# Interface swaps in a minibinder against ThiS

The target is the thiamine biosynthesis protein ThiS from Actinomycetota.

Target sequence: MNITLNNQSVTTTATTLSALVENTLGQLPDAGVAVAVDGEVVPRSQWDRPLADGQHIDILTAVQGG

Starting binder sequence: GPPFEEEEVDENGYLIVYLEPEPNEPEKGIVIKLLEKPLSKKKIKKLIKKLRKIHSEIEKKYTDSEKAFYTLLYEVLKLGKEVNQ

This is the structural model for those sequences.
């Protein structure tokens, strides 16, 4: 499946948004992560939704910079 | 209820944003160090005004608290990326 993730073309085996988030971050975080699909914010309770080829996905984290 | 937002400038001149999914639920809140570098007090005040406007607009637009919170979180983090580039 080919998507745009954080403005980069990515090929992924993930089939759901939650799997993509977990693969991207190394874990499925409890808090501090916001996700948008094609410009629309998807609340955490809806991350089980399927991915579709060609979607534009933003995954933003509240990471304290080191 | 609507999400909570508060802003603070730490002792080193960094803008800190506190977000909570519901009012008076600090244990579910998150702390965001918005800036990777210090900015002038004037620029920080403009950022705080923008953050508060974003918060107000989201409260008016969304009745679902989870949608409102994650939209607020998204917009705050997006603003941080824009400022820090």
């Amino acid at each position: 499946m080919n998507i745009t993730l954080n403005n980069q073309s990515v090929t992924t085996t993930a089939t759901t948004l939650s799997a993509l988030v977990e693969n991207t971050l190394g874990q499925l975080p409890d808090a501090g992560v916001a996700v948008a699909v094609d410009g629309e914010v998807v609340p955490r309770s809806q991350w089980d939704r399927p991915l579709a080829d060609g979607q534009h996905i933003d995954i933003l984290t509240a990471v304290q910079g080191g | 209820g609507p999400p909570f937002e508060e802003e603070e400038v730490d002792e080193n001149g960094y803008l800190i944003v506190y977000l909570e999914p519901e009012p008076n639920e600090p244990e579910k809140g998150i702390v965001i160090k918005l800036l990777e570098k210090p900015l002038s007090k004037k620029k920080i005040k403009k950022l705080i005004k923008k953050l508060r406007k974003i918060h107000s607009e989201i409260e008016k637009k969304y009745t679902d608290s989870e949608k409102a919170f994650y939209t607020l979180l998204y917009e705050v983090l997006k603003l941080g990326k824009e400022v820090n580039q």

All structures and binding outcomes here are computed predictions, untested by experiment.

## Step 1

Ile30Ala/Glu66Gln/Tyr70Arg makes predicted binding much weaker and is discarded. In the starting binder, Ile30 on strand 3 rests against target Ala31 and Gly32. On helix 2, Glu66 hydrogen-bonds to target Ser45, and Tyr70 lies against target Pro43 and Arg44. The variant has no reliable placement, perhaps because both patches are disturbed at once.

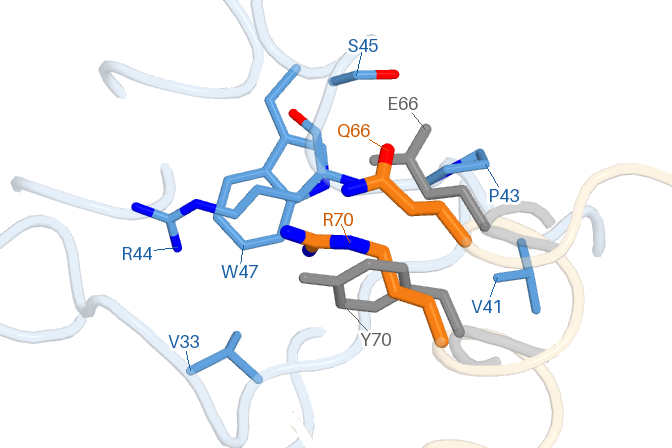
Tyr70Arg/Glu66Gln overlaid on the earlier pose near target Pro43, Arg44 and Ser45, with old side chains gray, new ones orange and target residues blue. Each close-up shows one of several predicted models, with close polar atoms joined by dashes; only those that persist from model to model count as bonds in the text.

## Step 2

With Glu66Ser/Leu73Ile/Tyr74Trp, predicted affinity decreases sharply, so the starting design stays. On helix 2, Leu73 originally covers target Gly32, Val33 and Ala34, while Tyr74 meets target Ala34, Ala36, Val41 and Leu60 and hydrogen-bonds to Asp58. Tryptophan may be too bulky for this mostly nonpolar patch, but the new complex is too uncertain to tell.

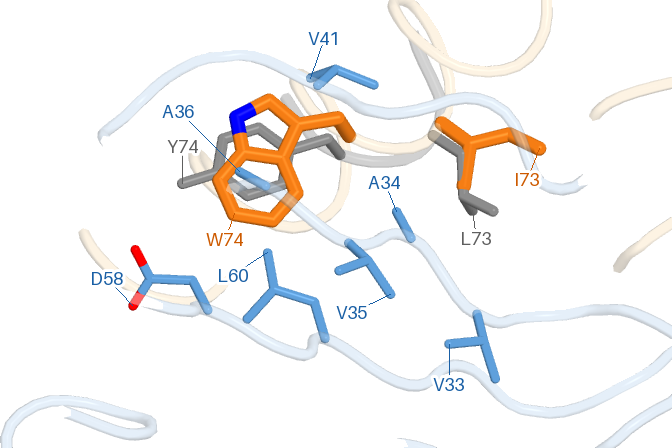
Tyr74Trp/Leu73Ile beside target Val33, Ala34, Val41, Asp58 and Leu60.

## Step 3

Ile30Gln/Lys33Arg/Glu66Tyr gives much weaker predicted binding and is dropped. On binder strand 3, Gln30 gains a hydrogen bond to the target Gly32 backbone, and Arg33 pairs its backbone with target Val63. Tyr66 still touches target Pro43 but loses glutamate's bonds to Ser45, and binder Leu73 leaves target Gly32 and Val33. These losses may outweigh the gains.

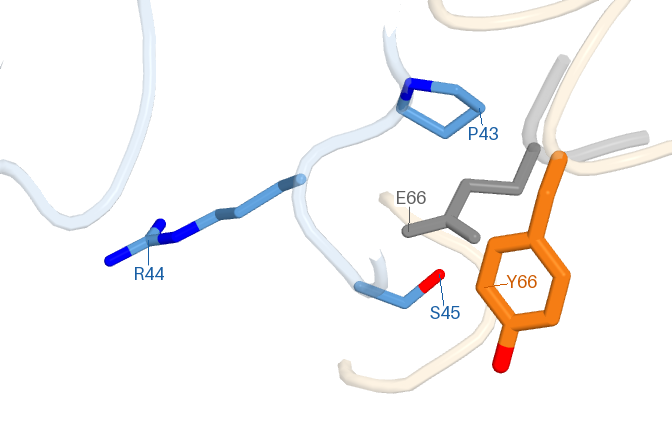
Glu66Tyr near target Pro43, Arg44 and Ser45.

## Step 4

Glu66Gln/Tyr70Glu/Lys81Ile leaves predicted affinity essentially unchanged and is not adopted. Gln66 keeps a hydrogen bond to target Ser45. Glu70 preserves the contacts with target Pro43 and Arg44 and bonds to the Arg44 backbone. Farther along helix 2, Ile81 touches target Leu60 as lysine did. An aromatic ring at binder position 70 thus appears dispensable in this combination.

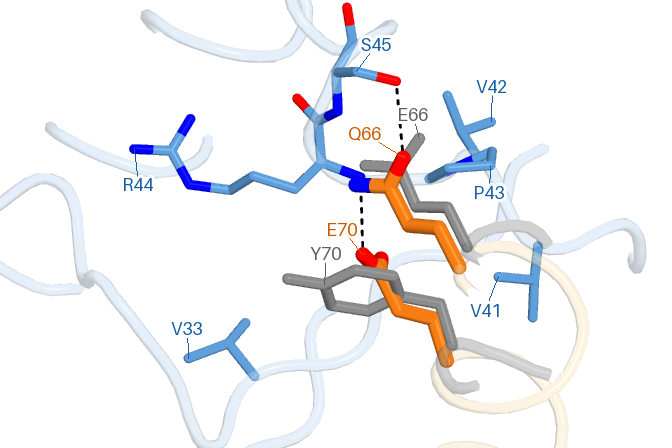
Tyr70Glu/Glu66Gln facing target Pro43, Arg44 and Ser45.

## Step 5

After Thr71Ala/Leu77Tyr, predicted binding is far weaker, and neither swap is kept. Before these helix 2 swaps, Thr71 only grazes target Val41, whereas Leu77 sits against target Leu60, Thr61 and Ala62. No dependable complex emerges; one possibility is that tyrosine needs more room than this site offers.

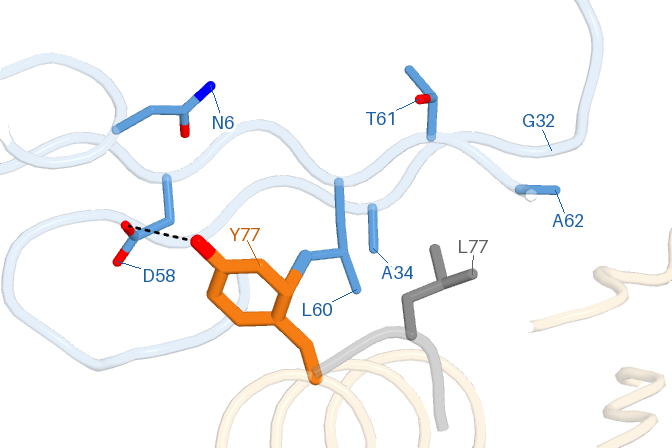
Leu77Tyr beside target Leu60, Thr61 and Ala62.

## Step 6

Tyr70His/Tyr74Ile greatly decreases predicted affinity and is set aside. The binder's tyrosines reach from target Pro43 and Arg44 to the strand surface around Ala34 and Leu60, and their replacements cannot be placed with confidence. Short, branched isoleucine may fail to cover that surface as a ring does, although histidine could also contribute.

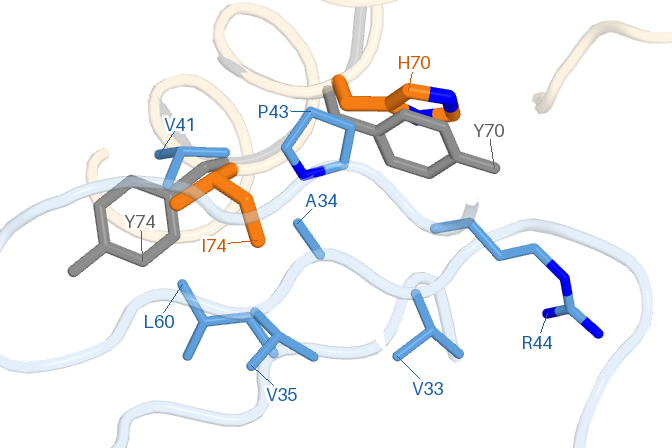
Tyr70His/Tyr74Ile superimposed on the earlier pose, with target Ala34, Pro43, Arg44 and Leu60.

## Step 7

For Ile30Leu/Tyr70Met/Leu77Lys, predicted binding is much weaker than for the best design so far, which stays. The new contacts are uncertain. Lysine would bring a charge to where binder Leu77 meets nonpolar target Leu60 and Ala62, a plausible cost that cannot be separated from the other swaps.

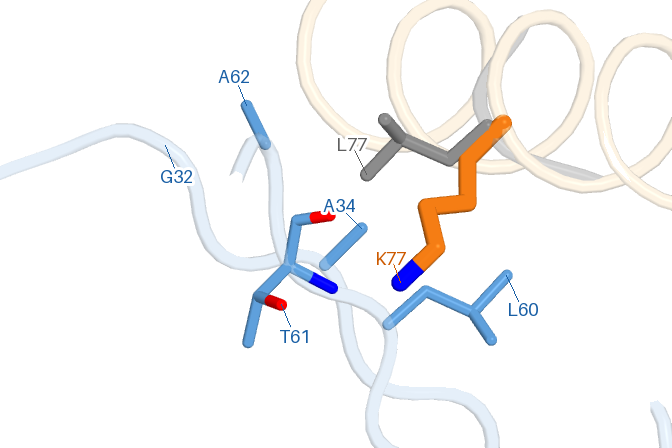
Leu77Lys overlaid on the earlier pose near target Leu60, Thr61 and Ala62.

## Step 8

Ile32Phe/Glu66Asp/Lys81Arg decreases predicted affinity and is not retained. On strand 3, Phe32 meets target Ala62 more fully than isoleucine did, and on the helix Arg81 still touches target Leu60. Asp66 bonds to target Ser45 but no longer to its backbone, possibly because aspartate is shorter. Binder Ile30 also loses target Gly32.

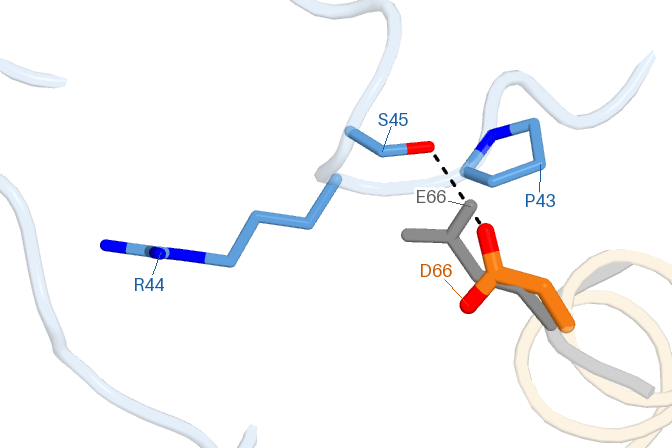
Glu66Asp next to target Pro43, Arg44 and Ser45.

## Step 9

Glu66Asp/Leu73Pro makes predicted binding far weaker and is rejected. The variant has no trustworthy bound arrangement. Proline lacks the backbone NH that a helix uses for hydrogen bonding, so it may distort helix 2 as well as remove leucine's contact with target Gly32 through Ala34.

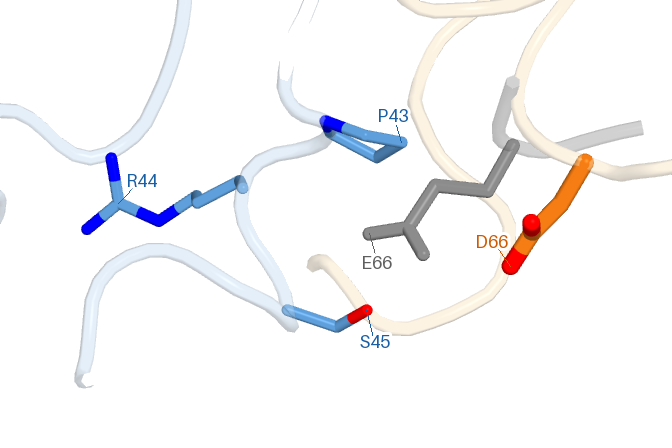
Glu66Asp superimposed on the earlier pose beside target Pro43, Arg44 and Ser45.

## Step 10

With Ile30Thr/Tyr74Phe/Leu77Ala, predicted binding is weaker, and the starting design remains. Phe74 loses the hydrogen bond to target Asp58 but keeps tyrosine's packing and adds Val35, while binder Val31 gains a backbone bond to target Gly65. However, Ala77 retains only target Leu60, and Thr30 merely brushes target Ala31 and Gly32. Thinner packing by these smaller side chains may explain the loss.

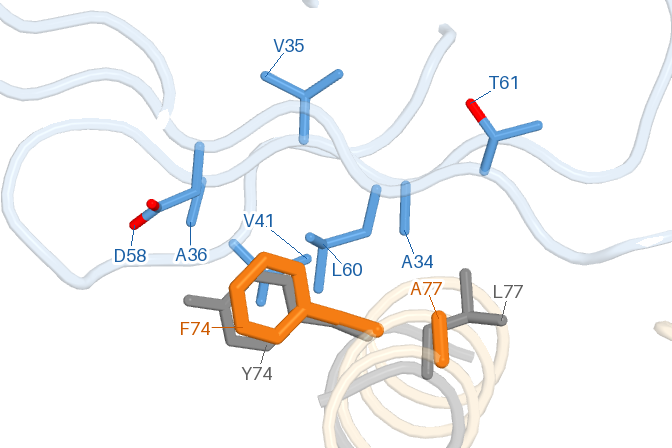
Tyr74Phe/Leu77Ala near target Val35, Asp58, Leu60 and Thr61.

## Step 11

Lys67Tyr/Tyr70Glu decreases predicted affinity and is dropped. On helix 2, Lys67 forms a salt bridge with target Glu40 and a hydrogen bond to the Val41 backbone; tyrosine only rests against Val41 and Pro43. Glu70 now touches target Pro43 alone. Since Tyr70Glu is tolerated in step 4, losing lysine's polar contacts is the likelier cause.

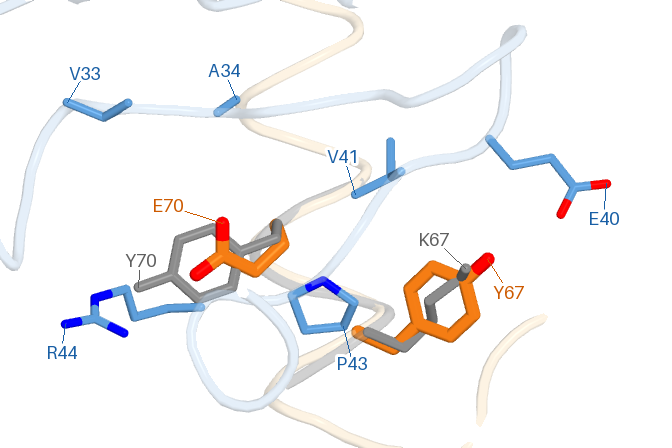
Tyr70Glu/Lys67Tyr with target Glu40, Val41, Pro43 and Arg44.

## Step 12

Leu73Ile/Leu77Met yields much weaker predicted binding and is discarded. The binder's leucines cover target Gly32 through Ala34 and Leu60 through Ala62, but the variant cannot be positioned reliably. Both replacements are hydrophobic, which suggests that side-chain shape matters at one or both sites.

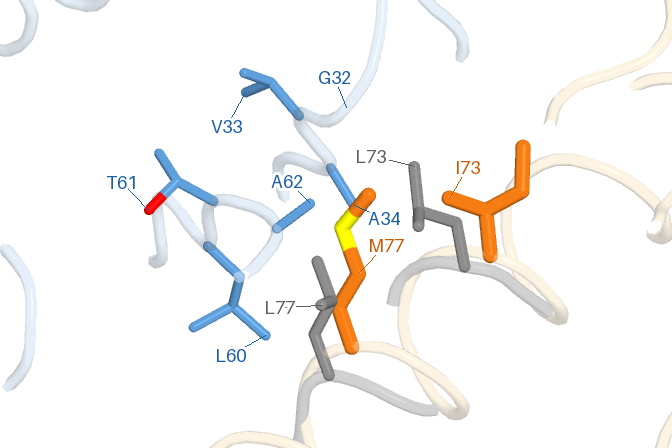
Leu77Met/Leu73Ile facing target Gly32, Ala34, Leu60 and Ala62.

## Step 13

After Val31Thr/Tyr74Phe/Lys78Phe, predicted affinity decreases steeply, and the best design so far is unchanged. Beforehand, Val31 on strand 3 has no lasting target contact, Lys78 on helix 2 only skims target Leu60, and Tyr74 bonds to target Asp58. The variant's contacts are unresolved and offer no explanation.

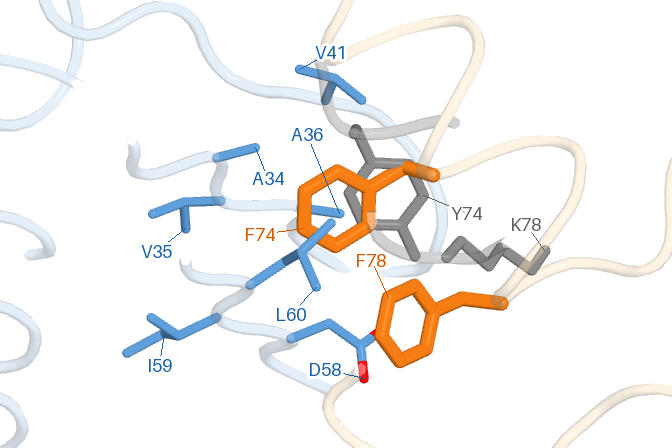
Tyr74Phe/Lys78Phe beside target Ala34, Val41, Asp58 and Leu60.

## Step 14

Val31Ile/Leu73Arg makes predicted binding much weaker and is not kept. Ile31 gains a backbone bond to target Gly65, but Arg73 trades leucine's packing for a hydrogen bond to the target Val33 backbone. The binder shifts, and its Glu66 loses part of its hold on target Ser45. A long, charged side chain seems poorly suited to this small nonpolar patch.

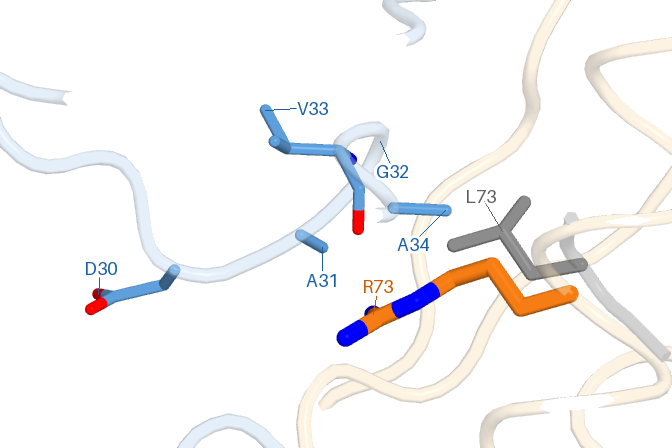
Leu73Arg near target Gly32, Val33 and Ala34.

## Step 15

With Tyr74Phe/Leu77Thr, predicted binding is stronger, and this variant becomes the best design so far. Phe74 again gives up the bond to target Asp58 and adds Val35, while Thr77 holds target Leu60 and Ala62. Binder Ile30 reaches target Gln64, and binder Val31 pairs its backbone with target Gly65. Step 10 also contains Phe74, so the difference from that variant lies in having Thr77 instead of alanine, keeping Ile30, or both.

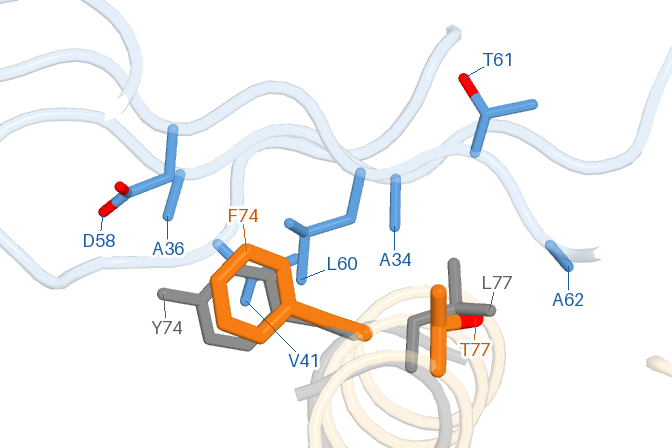
Tyr74Phe/Leu77Thr with target Ala34, Asp58, Leu60 and Ala62.

## Step 16

Ile32Lys/Lys67Tyr sharply decreases predicted affinity relative to the step 15 design, which stays. Lys32 touches target Ala62 as isoleucine did. Tyr67 bonds to target Gln46 but forfeits the Glu40 salt bridge and the Val41 backbone bond, and binder Ile30 loses target Gly32 and Gln64. As in step 11, the missing lysine may matter, though a charge beside target Ala62 could add to the cost.

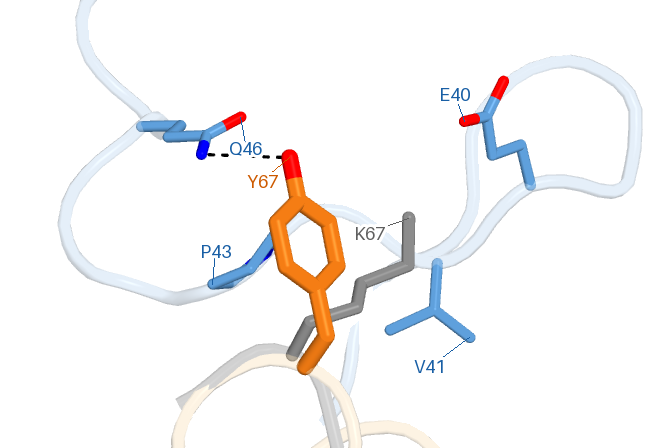
Lys67Tyr among target Glu40, Val41, Pro43 and Gln46.

## Step 17

Ile30Val/Val31Thr/Gly80Gln increases predicted affinity, and all three swaps are carried forward. Val30 keeps target Gly32 and Gln64, and Thr31 keeps the backbone bond to target Gly65, though not the packing. On helix 2, where glycine made no stable contact, Gln80 lies against target Ala62 and Val63 and bonds to the Val63 backbone. Binder Lys81 exchanges target Leu60 for a bond to the Thr61 backbone. Glutamine's reach and amide group plausibly help, but its effect is not isolated.

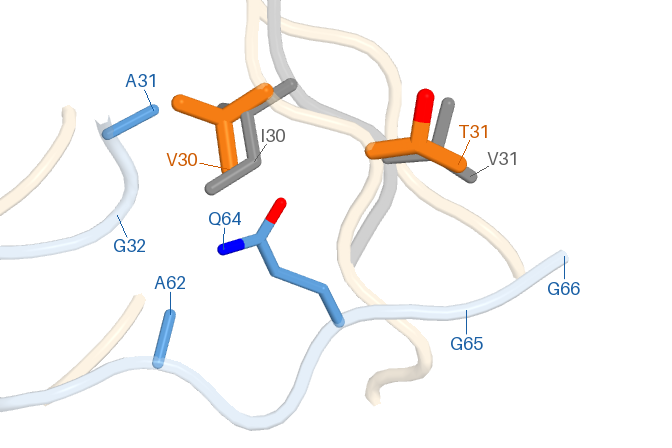
Val31Thr/Ile30Val alongside target Gly32, Gln64 and Gly65.

## Step 18

For Pro3Phe/Lys33Gly, predicted binding is far weaker, so the step 17 design is retained. Pro3, in a binder loop, has no persistent target contact, whereas Lys33 pairs its backbone with target Val63 and touches Gly65. The variant's placement is uncertain. Flexible glycine may loosen strand 3, although an effect of the loop swap cannot be excluded.

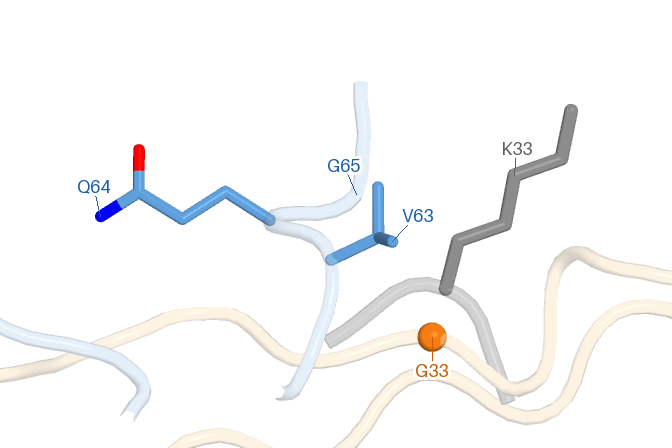
Lys33Gly beside target Val63, Gln64 and Gly65.

## Step 19

Phe74Asn/Lys81Gly greatly decreases predicted affinity and is rejected. No convincing complex is modelled. Small, polar asparagine probably cannot replace the ring spanning target Ala34 through Ala36, Val41 and Leu60. Glycine also removes the side chain that bonds to target Thr61 and may destabilize the helix.

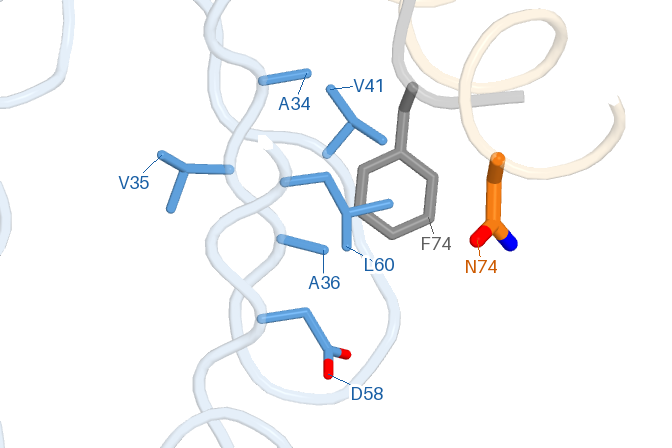
Phe74Asn overlaid on the earlier pose near target Ala34, Val35, Val41 and Leu60.

## Final design and target preferences

The overall best design comes from step 17 and carries Ile30Val/Val31Thr/Tyr74Phe/Leu77Thr/Gly80Gln. Its predicted binding is stronger than that of the starting design, and its interface is modelled with confidence.

Final binder sequence: GPPFEEEEVDENGYLIVYLEPEPNEPEKGVTIKLLEKPLSKKKIKKLIKKLRKIHSEIEKKYTDSEKAFYTLLFEVTKLQKEVNQ

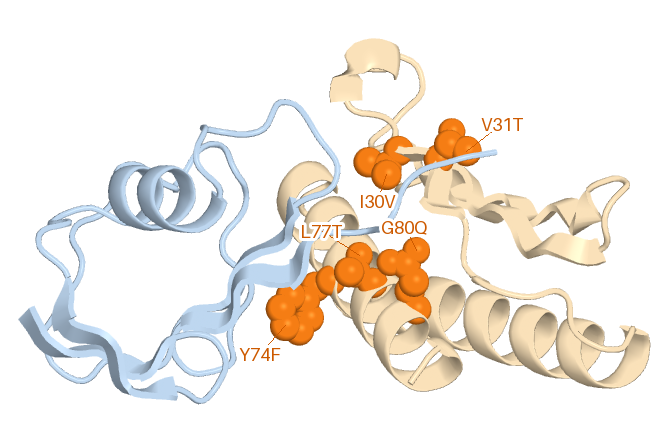
The final complex, with the target pale blue, the binder pale orange and side chains that differ from the start as orange spheres.

The predictions favor a helix with a nonpolar center laid across the target's strands, although single-position preferences are inferred from combined swaps. Binder Leu73 covers target Gly32 through Ala34, a phenyl ring at binder position 74 spans the hydrophobic surface, and compact Thr77 fits against target Leu60 through Ala62.

Around this center, they favor long polar side chains: binder Glu66 for target Ser45, binder Lys67 for target Glu40, and binder Gln80 and Lys81 for the target backbone at Val63 and Thr61. Binder position 70 should cover target Pro43 and Arg44, as tyrosine does and glutamate sometimes can. On strand 3, nonpolar Val30 and Ile32 supply packing, while the backbones of Thr31 and Lys33 pair with the target's C-terminal tail.

The predictions disfavor variants that replace binder Leu73 or Lys67, put tryptophan, isoleucine or asparagine at position 74, place long or bulky residues at 77, or introduce glycine or proline into the contacting strand or helix.